# Changing a nanobody against a DUF2621 family protein

A tryptophan sits in one of the helices of this site, the only aromatic side chain in a stretch otherwise rich in leucine, alanine and proline, with a few charged residues nearby. The target is a DUF2621 family protein from unclassified Chloroflexota, possibly a single domain of it, and the binder is a nanobody.

Target sequence: MSEEGRSMEWDQGAERVMSALTGMVPSTLRPLAEAAAREESEAVAADRGAASVAADDVVRGWIRTTPLEQRNGLVEVIDDLGFDPELFADDLQSDEGWSEEGTRG

Starting nanobody: QVQLVESGGGLVQAGGSLRLSCAASGAFLGLKIMTWFRQAPGKEREFVAAVLTSNGVTTYLPSVKGRFTISRDNAKNTVYLQMSSLKPEDTAVYYCGGNKTVVAAGNIDIKYWGQGTQVTVSS

A model of the two together, with the target as the first chain:
Amino acid sequence: MSEEGRSMEWDQGAERVMSALTGMVPSTLRPLAEAAAREESEAVAADRGAASVAADDVVRGWIRTTPLEQRNGLVEVIDDLGFDPELFADDLQSDEGWSEEGTRG
Amino acid sequence: QVQLVESGGGLVQAGGSLRLSCAASGAFLGLKIMTWFRQAPGKEREFVAAVLTSNGVTTYLPSVKGRFTISRDNAKNTVYLQMSSLKPEDTAVYYCGGNKTVVAAGNIDIKYWGQGTQVTVSS
Repeated sequence: MSEEGRSMEWDQGAERVMSALTGMVPSTLRPLAEAAAREESEAVAADRGAASVAADDVVRGWIRTTPLEQRNGLVEVIDDLGFDPELFADDLQSDEGWSEEGTRG
Repeated sequence: QVQLVESGGGLVQAGGSLRLSCAASGAFLGLKIMTWFRQAPGKEREFVAAVLTSNGVTTYLPSVKGRFTISRDNAKNTVYLQMSSLKPEDTAVYYCGGNKTVVAAGNIDIKYWGQGTQVTVSS
């Protein structure tokens, strides 16, 4: 297993989700979006102690690249990809390191 | 909050070069993407180049690729745009932009903008 010189391994499902998500990005911006989303997806997988990136990690990584105020639109994207958006509710509502200040009740 | 300040614009002859700088500052400086856009009189603001602050990955408007280079100095929170082989059609106000996110619903959404620096390319 070669972790040094490369990022974590990616499941086939993870690669498929990444491809679908980046396909929605204009071609000029696609390399940037993919690089950012891969970095976040690997961080998600690493946080759960995984040896490889799974499809759910990619969805969560993509959410991390998205501003809080725009995550409503992401709910529809997640649903269209065949995931249950409720499984990502914490990620969609998280404001850690994202907004100027958290929301208040 | 986040402040972006451009500098380095000016008048240059066609074929010449300029280097623009964009310094970022502010209490909540956490920009993940820094960009350059430009706006010529009577036209909409146009994307020019972008760089990720974490790993330095870049992308460019096709018409400037090979002539312009975006780079960053994370220690100074500064982004540069090196412009070479300038053409009269590059004449515009150049804006530095940034956001704490990279991609939102398949596009780049820039939340923080500088005031702009004028670049004028004469024949």

Every structure here was computed, as was every verdict on whether a change helped or hurt binding, and nothing was measured. Numbering runs sequentially along each chain rather than following an antibody scheme.

At the start, the nanobody's CDR2 covered the target's helical L32, A35 and A36, while framework residue F47 rested on target T28 and L29. CDR3 reached the target's tryptophan, W62, and the loop at P67. In CDR1, K32 formed a salt bridge with target E40.

## Step 1: V57→A and G106→M

With V57→A and G106→M, predicted binding weakened. V57 in CDR2 had packed against target L32 and A35, and G106 in CDR3 had grazed target M24, V25 and P26. The variant could not be placed reliably on the target, so there were no new contacts to explain the loss.

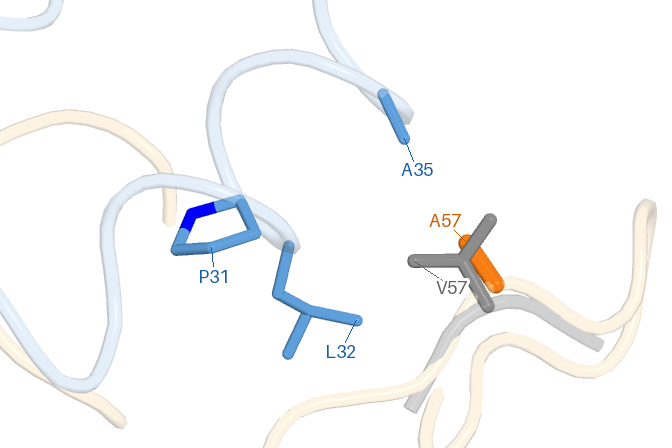
V57→A beside target P31, L32 and A35, with the old side chain gray, the new one orange and target residues blue. Here and below, any dashes link polar atoms that lie close in one sampled model; the text counts only contacts that most of the models share.

## Step 2: F28→R and T101→V

For F28→R with T101→V, the computed result was rough parity with the best design so far. In CDR1, R28 only brushed target E101, where F28 had made no lasting contact. In CDR3, V101 kept threonine's packing on target W98 but left P67. The pose shifted, giving binder A104 a backbone hydrogen bond to target T65 and costing D109 its bond to target Q70. The starting design stayed.

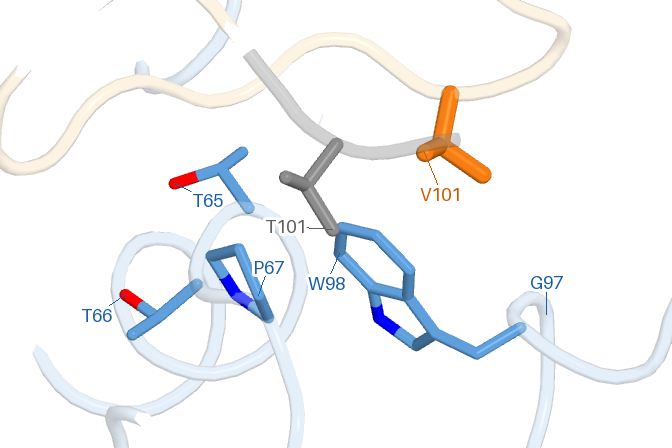
T101→V with target T65, T66, P67, G97 and W98.

## Step 3: V103→L and A104→G

V103→L and A104→G, both in CDR3, made the nanobody a better predicted binder. L103 kept valine's packing on target A33 and its backbone hydrogen bond to T65, though not the contact with W62. G104 merely skimmed target T66, P67 and Q70, where alanine had packed on P67. The contacts do not explain the gain, although glycine may have let the loop settle more comfortably. Both changes were kept.

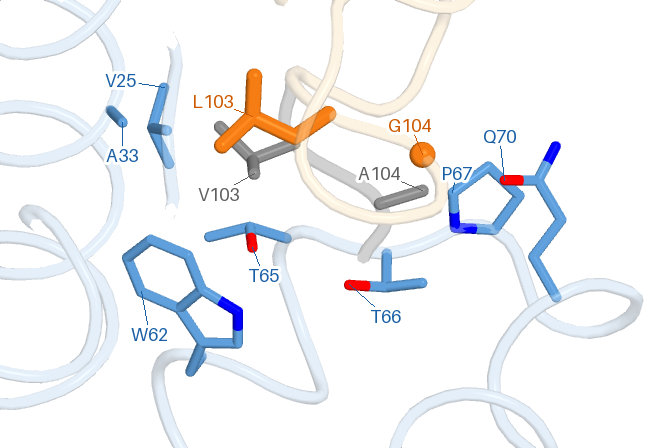
V103→L and A104→G among target V25, A33, W62, T65, T66, P67 and Q70.

## Step 4: L103→F and I108→F

Given L103→F and I108→F, the model expected diminished binding. F103 packed on target A33 and W62 but lost leucine's backbone hydrogen bond to T65. F108 lay against target L29, as isoleucine had, and binder K32 lost its salt bridge. The rigid rings may have nudged CDR3 out of position.

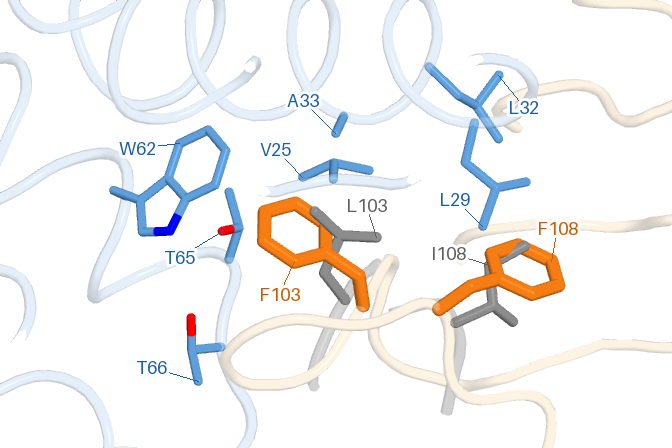
L103→F and I108→F with target V25, L29, L32, A33, W62, T65 and T66.

## Step 5: T101→D and N107→I

T101→D and N107→I reduced predicted binding. In the best design so far, T101 packed on target T66, P67 and W98, whereas D101 hardly reached P67 and W98. A carboxylate is costly to bury and probably suited this uncharged patch poorly. I107 made only a glancing contact with target Q70, where asparagine had had no steady partner, and the K32 salt bridge again disappeared.

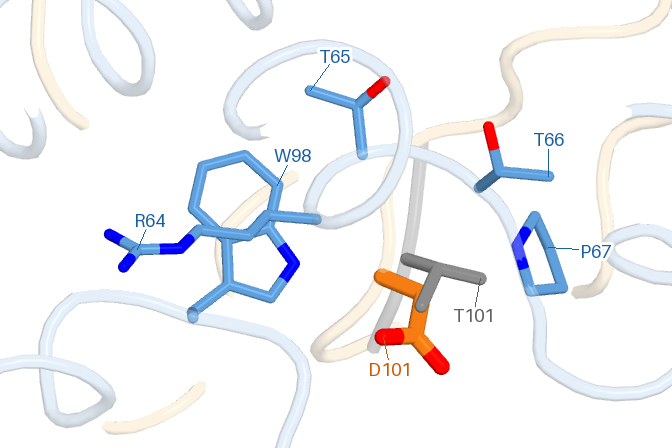
T101→D near target R64, T65, T66, P67 and W98.

## Step 6: N55→S, T101→Y and I108→L

The variant carrying N55→S, T101→Y and I108→L was a stronger predicted binder than the best design so far. In CDR2, S55 donated a hydrogen bond to target E39, which asparagine had only grazed. Y101 left target W98 and lay along T65, T66 and P67, plausibly because an aromatic ring packs well against proline. L108 kept the contact with target L29. The changes were carried forward together, and none can be credited alone.

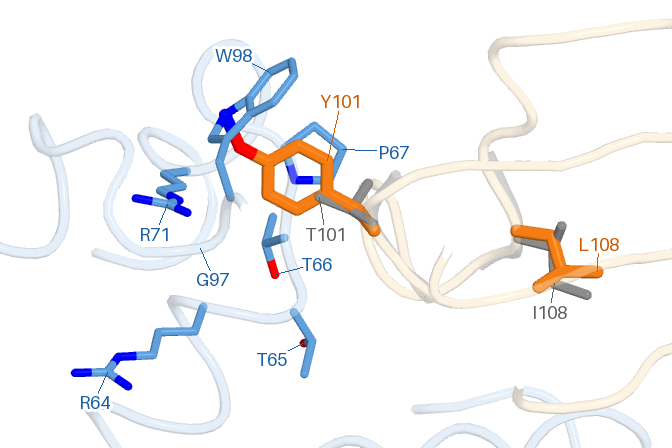
T101→Y and I108→L, with target R64, T65, T66, P67, R71, G97 and W98 drawn.

## Step 7: V57→W and G106→L

Introducing V57→W and G106→L weakened predicted binding sharply. Binder V57 had been resting on target A35, with G106 just reaching V25 and P26, but the variant had no dependable pose. Crowding at either position was possible. As in step 1, these positions changed together, so the blame could not be divided.

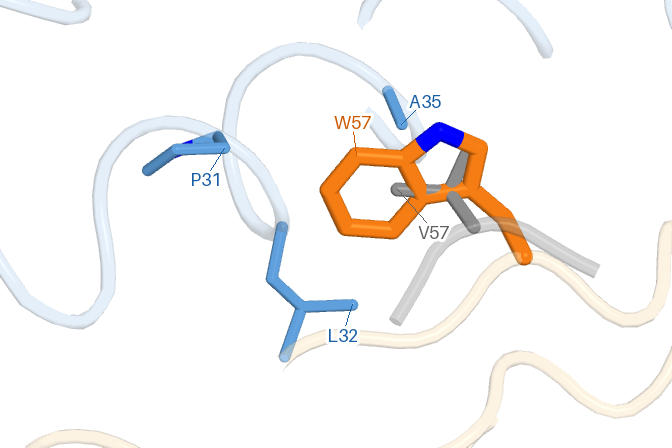
V57→W beside target P31, L32 and A35.

## Step 8: K32→N, T59→M and Y101→L

For K32→N, T59→M and Y101→L, the prediction was a large loss, with no trustworthy pose. Binder K32 had paired with target E40, T59 in CDR2 had hydrogen-bonded to the T28 backbone and packed on L32, and Y101 had covered T65 through P67. Asparagine has no charge, methionine no hydroxyl and leucine no ring, so several supports probably went at once.

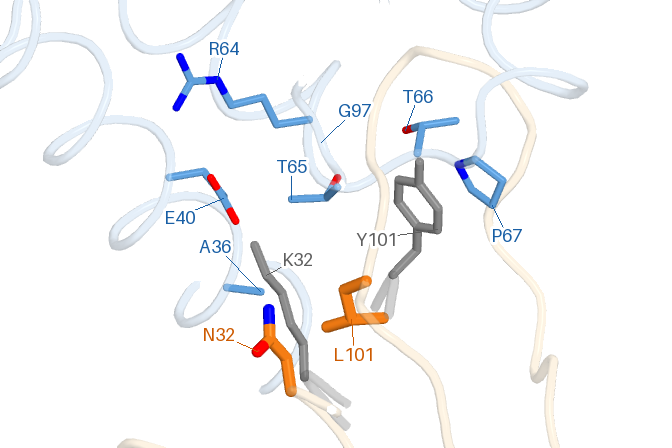
Y101→L and K32→N laid onto the earlier design's pose, with target A36, E40, R64, T65, T66, P67 and G97.

## Step 9: S54→T, A105→T and D109→N

S54→T, A105→T and D109→N left the nanobody a roughly equivalent binder in the model. T54 kept serine's hydrogen bond to target E39, though neighboring S55 lost its own. T105 packed on target G73 in place of alanine's backbone bond to Q70. N109 stayed on target P67 and shed both aspartate's bond to Q70 and its like-charge encounter with E69. Gains and losses may have cancelled, and the changes were not kept.

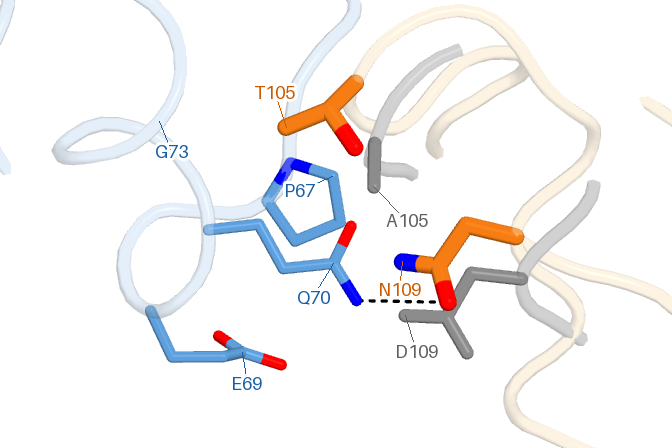
D109→N and A105→T with target P67, E69, Q70 and G73.

## Step 10: G30→Q, S54→Y and N107→H

With G30→Q, S54→Y and N107→H, expected binding fell. Binder position 30 made no steady contact either way, and H107 lost asparagine's faint touch on target L29. Y54 gave up the hydrogen bond to target E39, and binder D109 came off P67. Since threonine had preserved the E39 bond, tyrosine probably held its hydroxyl too far out.

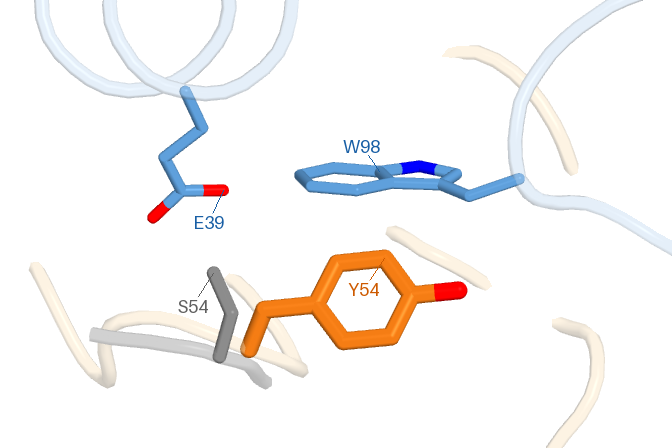
S54→Y with target E39 and W98.

## Step 11: K100→Y and D109→M

K100→Y and D109→M, both in CDR3, lowered predicted binding. Y100 packed on target E100, where lysine had had no regular partner, and M109 lay across target P67, E69 and Q70. However, the hydrogen bonds to Q70 from binder D109 and the A105 backbone were gone. Extra packing on this polar surface apparently did not compensate.

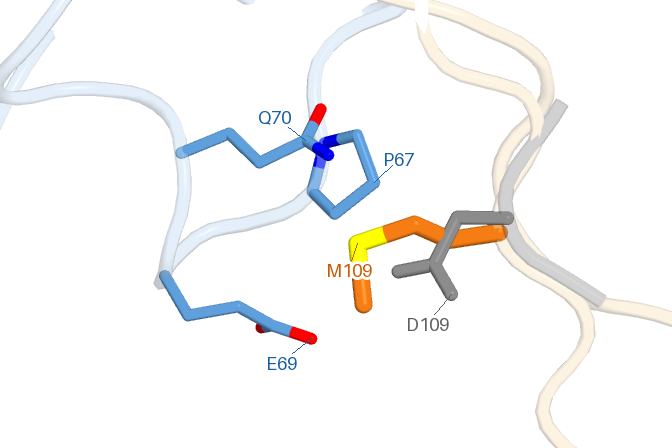
D109→M against target P67, E69 and Q70.

## Step 12: V57→T and Y101→P

Set against the best design so far, the V57→T and Y101→P variant was a weaker predicted binder. T57, similar in shape to valine, still packed on target A35. P101 touched target W98 instead of T65 through P67, and binder D109 also left P67. The lost cover on that loop looked like the likelier cause.

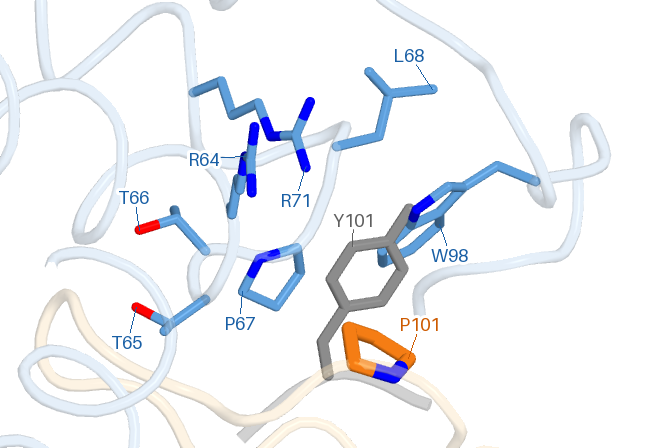
Y101→P with target R64, T65, T66, P67, L68, R71 and W98.

## Step 13: S55→A, V102→Y and G104→L

When S55→A, V102→Y and G104→L went in, modelled binding weakened. A55 lacked the hydroxyl that had bonded to target E39. In CDR3, Y102 kept valine's contact with target A36, left L32, packed on E40 and T65, and hydrogen-bonded to E39. L104 packed on target W62 and T65, where glycine had skimmed P67 and Q70. Meanwhile binder L52 and T59 came off target L32 and the K32 salt bridge broke, suggesting that the added bulk pried the nanobody away from the helix.

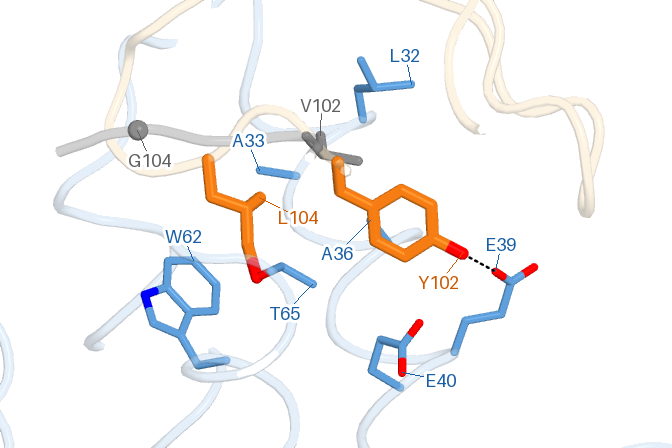
V102→Y and G104→L among target L32, A33, A36, E39, E40, W62 and T65.

## Step 14: L52→A and S55→A

For L52→A with S55→A, the computed outcome was a loss. L52 in CDR2 had spanned target L32, A35 and A36, while A52 scarcely reached L32. A55 again lost the bond to target E39, and binder V57 gained a contact with P31. Alanines leave a helix face flat and exposed, so a leucine was probably needed to cover it.

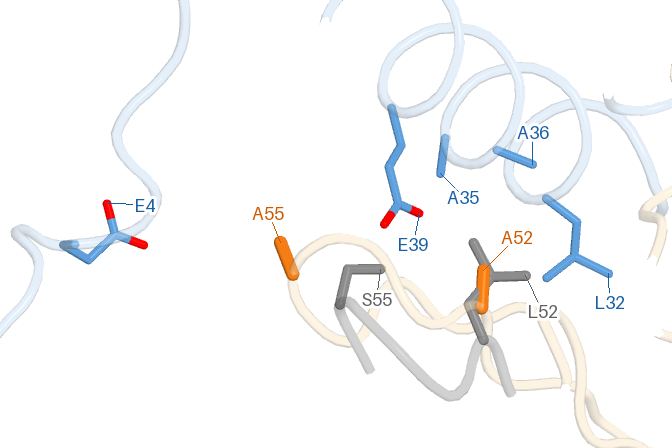
L52→A and S55→A with target E4, L32, A35, A36 and E39.

## Step 15: Y101→I and A105→D

Y101→I and A105→D made the nanobody a poorer predicted binder. Like proline before it, I101 packed on target W98 rather than T65 through P67, and binder D109 slipped off P67. D105 lost alanine's backbone hydrogen bond to target Q70. Both changes loosened contacts around this loop, and either could have mattered.

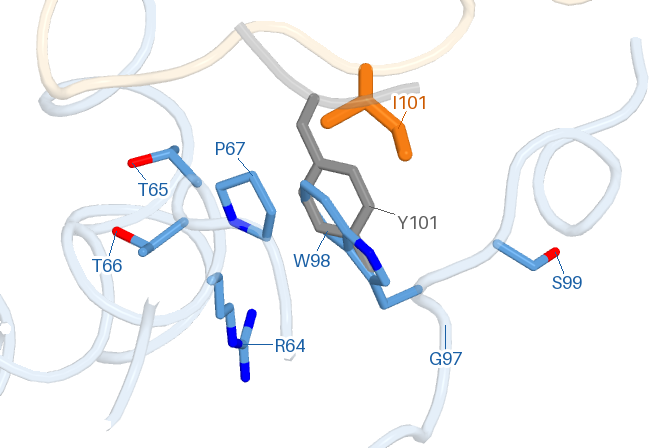
Y101→I with target R64, T65, T66, P67, G97, W98 and S99.

## Step 16: A105→G and G106→T

Given A105→G and G106→T, the model expected improved binding. The G105 backbone hydrogen-bonded to target W62 and T66 instead of Q70. T106 packed on target M24, where glycine had only brushed V25 and P26. Binder L103 gained packing on target T65, and N107 on P26. Moving the glycine along the loop may have let CDR3 seat more closely, outweighing the lost contacts of binder S55 with E39, V102 with L32 and D109 with P67. Both changes were kept.

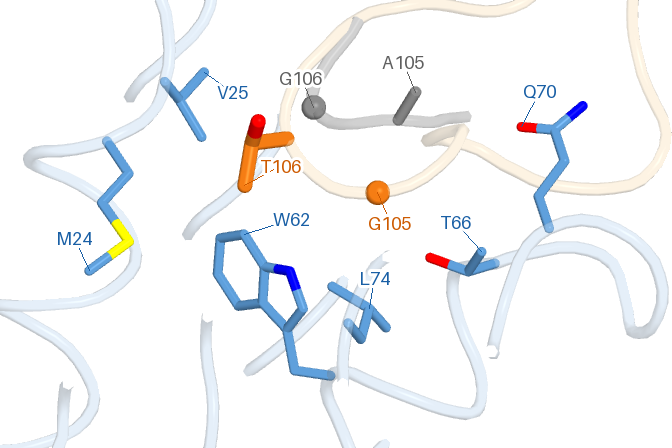
A105→G and G106→T among target M24, V25, W62, T66, Q70 and L74.

## Step 17: V57→G and Y101→L

V57→G and Y101→L greatly reduced predicted binding, and no reliable pose emerged. Binder V57 had packed on target L32 and A35, and Y101 on T65 through P67. Glycine offers no side chain and leucine less surface than tyrosine, so both patches may have lost their cover.

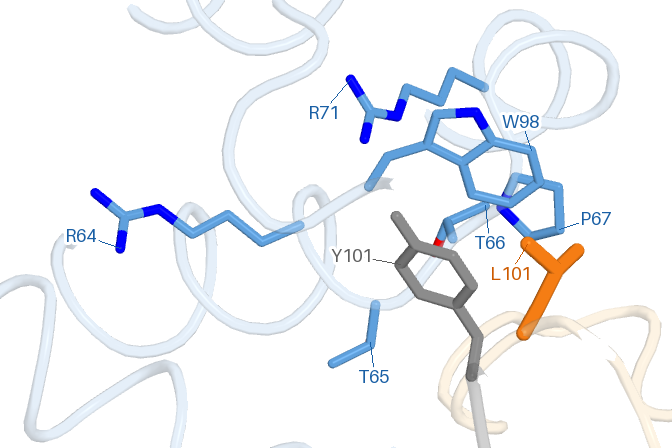
Y101→L with target R64, T65, T66, P67, R71 and W98.

## The best design

The design from step 16 was the best overall, with a confidently modelled interface and far better predicted binding than the start. It carried N55→S, T101→Y, V103→L, A104→G, A105→G, G106→T and I108→L.

Final nanobody: QVQLVESGGGLVQAGGSLRLSCAASGAFLGLKIMTWFRQAPGKEREFVAAVLTSSGVTTYLPSVKGRFTISRDNAKNTVYLQMSSLKPEDTAVYYCGGNKYVLGGTNLDIKYWGQGTQVTVSS

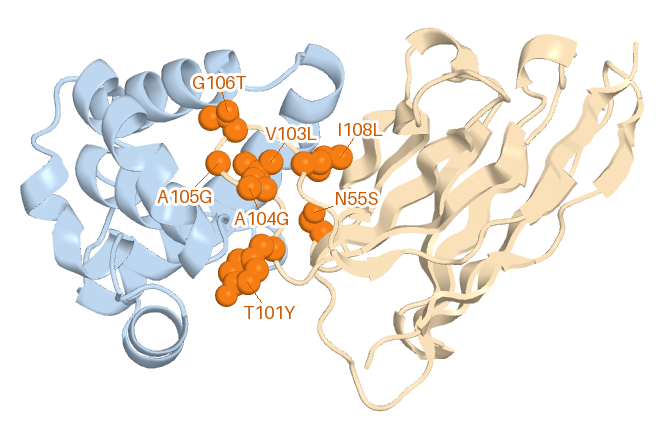
The whole final complex, with the target pale blue, the binder pale orange and side chains that differ from the start as orange spheres.

## What this target wants

On the helical face at target L32, A35 and A36, the predictions favor modest hydrophobic side chains: binder L52, V57 and V102, joined by A50 and by F47 on target T28 and L29. At binder position 57, only valine and similarly shaped threonine appeared in designs with reliable poses. Around this face, the favored design has K32 pairing with target E40, a small hydroxyl at 54 for E39, and T59 bonding to the T28 backbone.

In CDR3, the predictions favor tyrosine at 101 along target T65 through P67, and leucine at 103 against A33, W62 and T65. Glycines at 104 and 105 seem to let the backbone approach W62 and T66. Binder T106, N107 and L108 cover target M24, P26 and L29, while D109 bonds to Q70.

The predictions argue against trimming L52, replacing Y101 with an aliphatic residue, or putting large side chains at 54 or at 102 through 104. New packing that came at the expense of existing polar contacts often fared poorly too. Because every step combined changes, these preferences are inferences about the individual positions.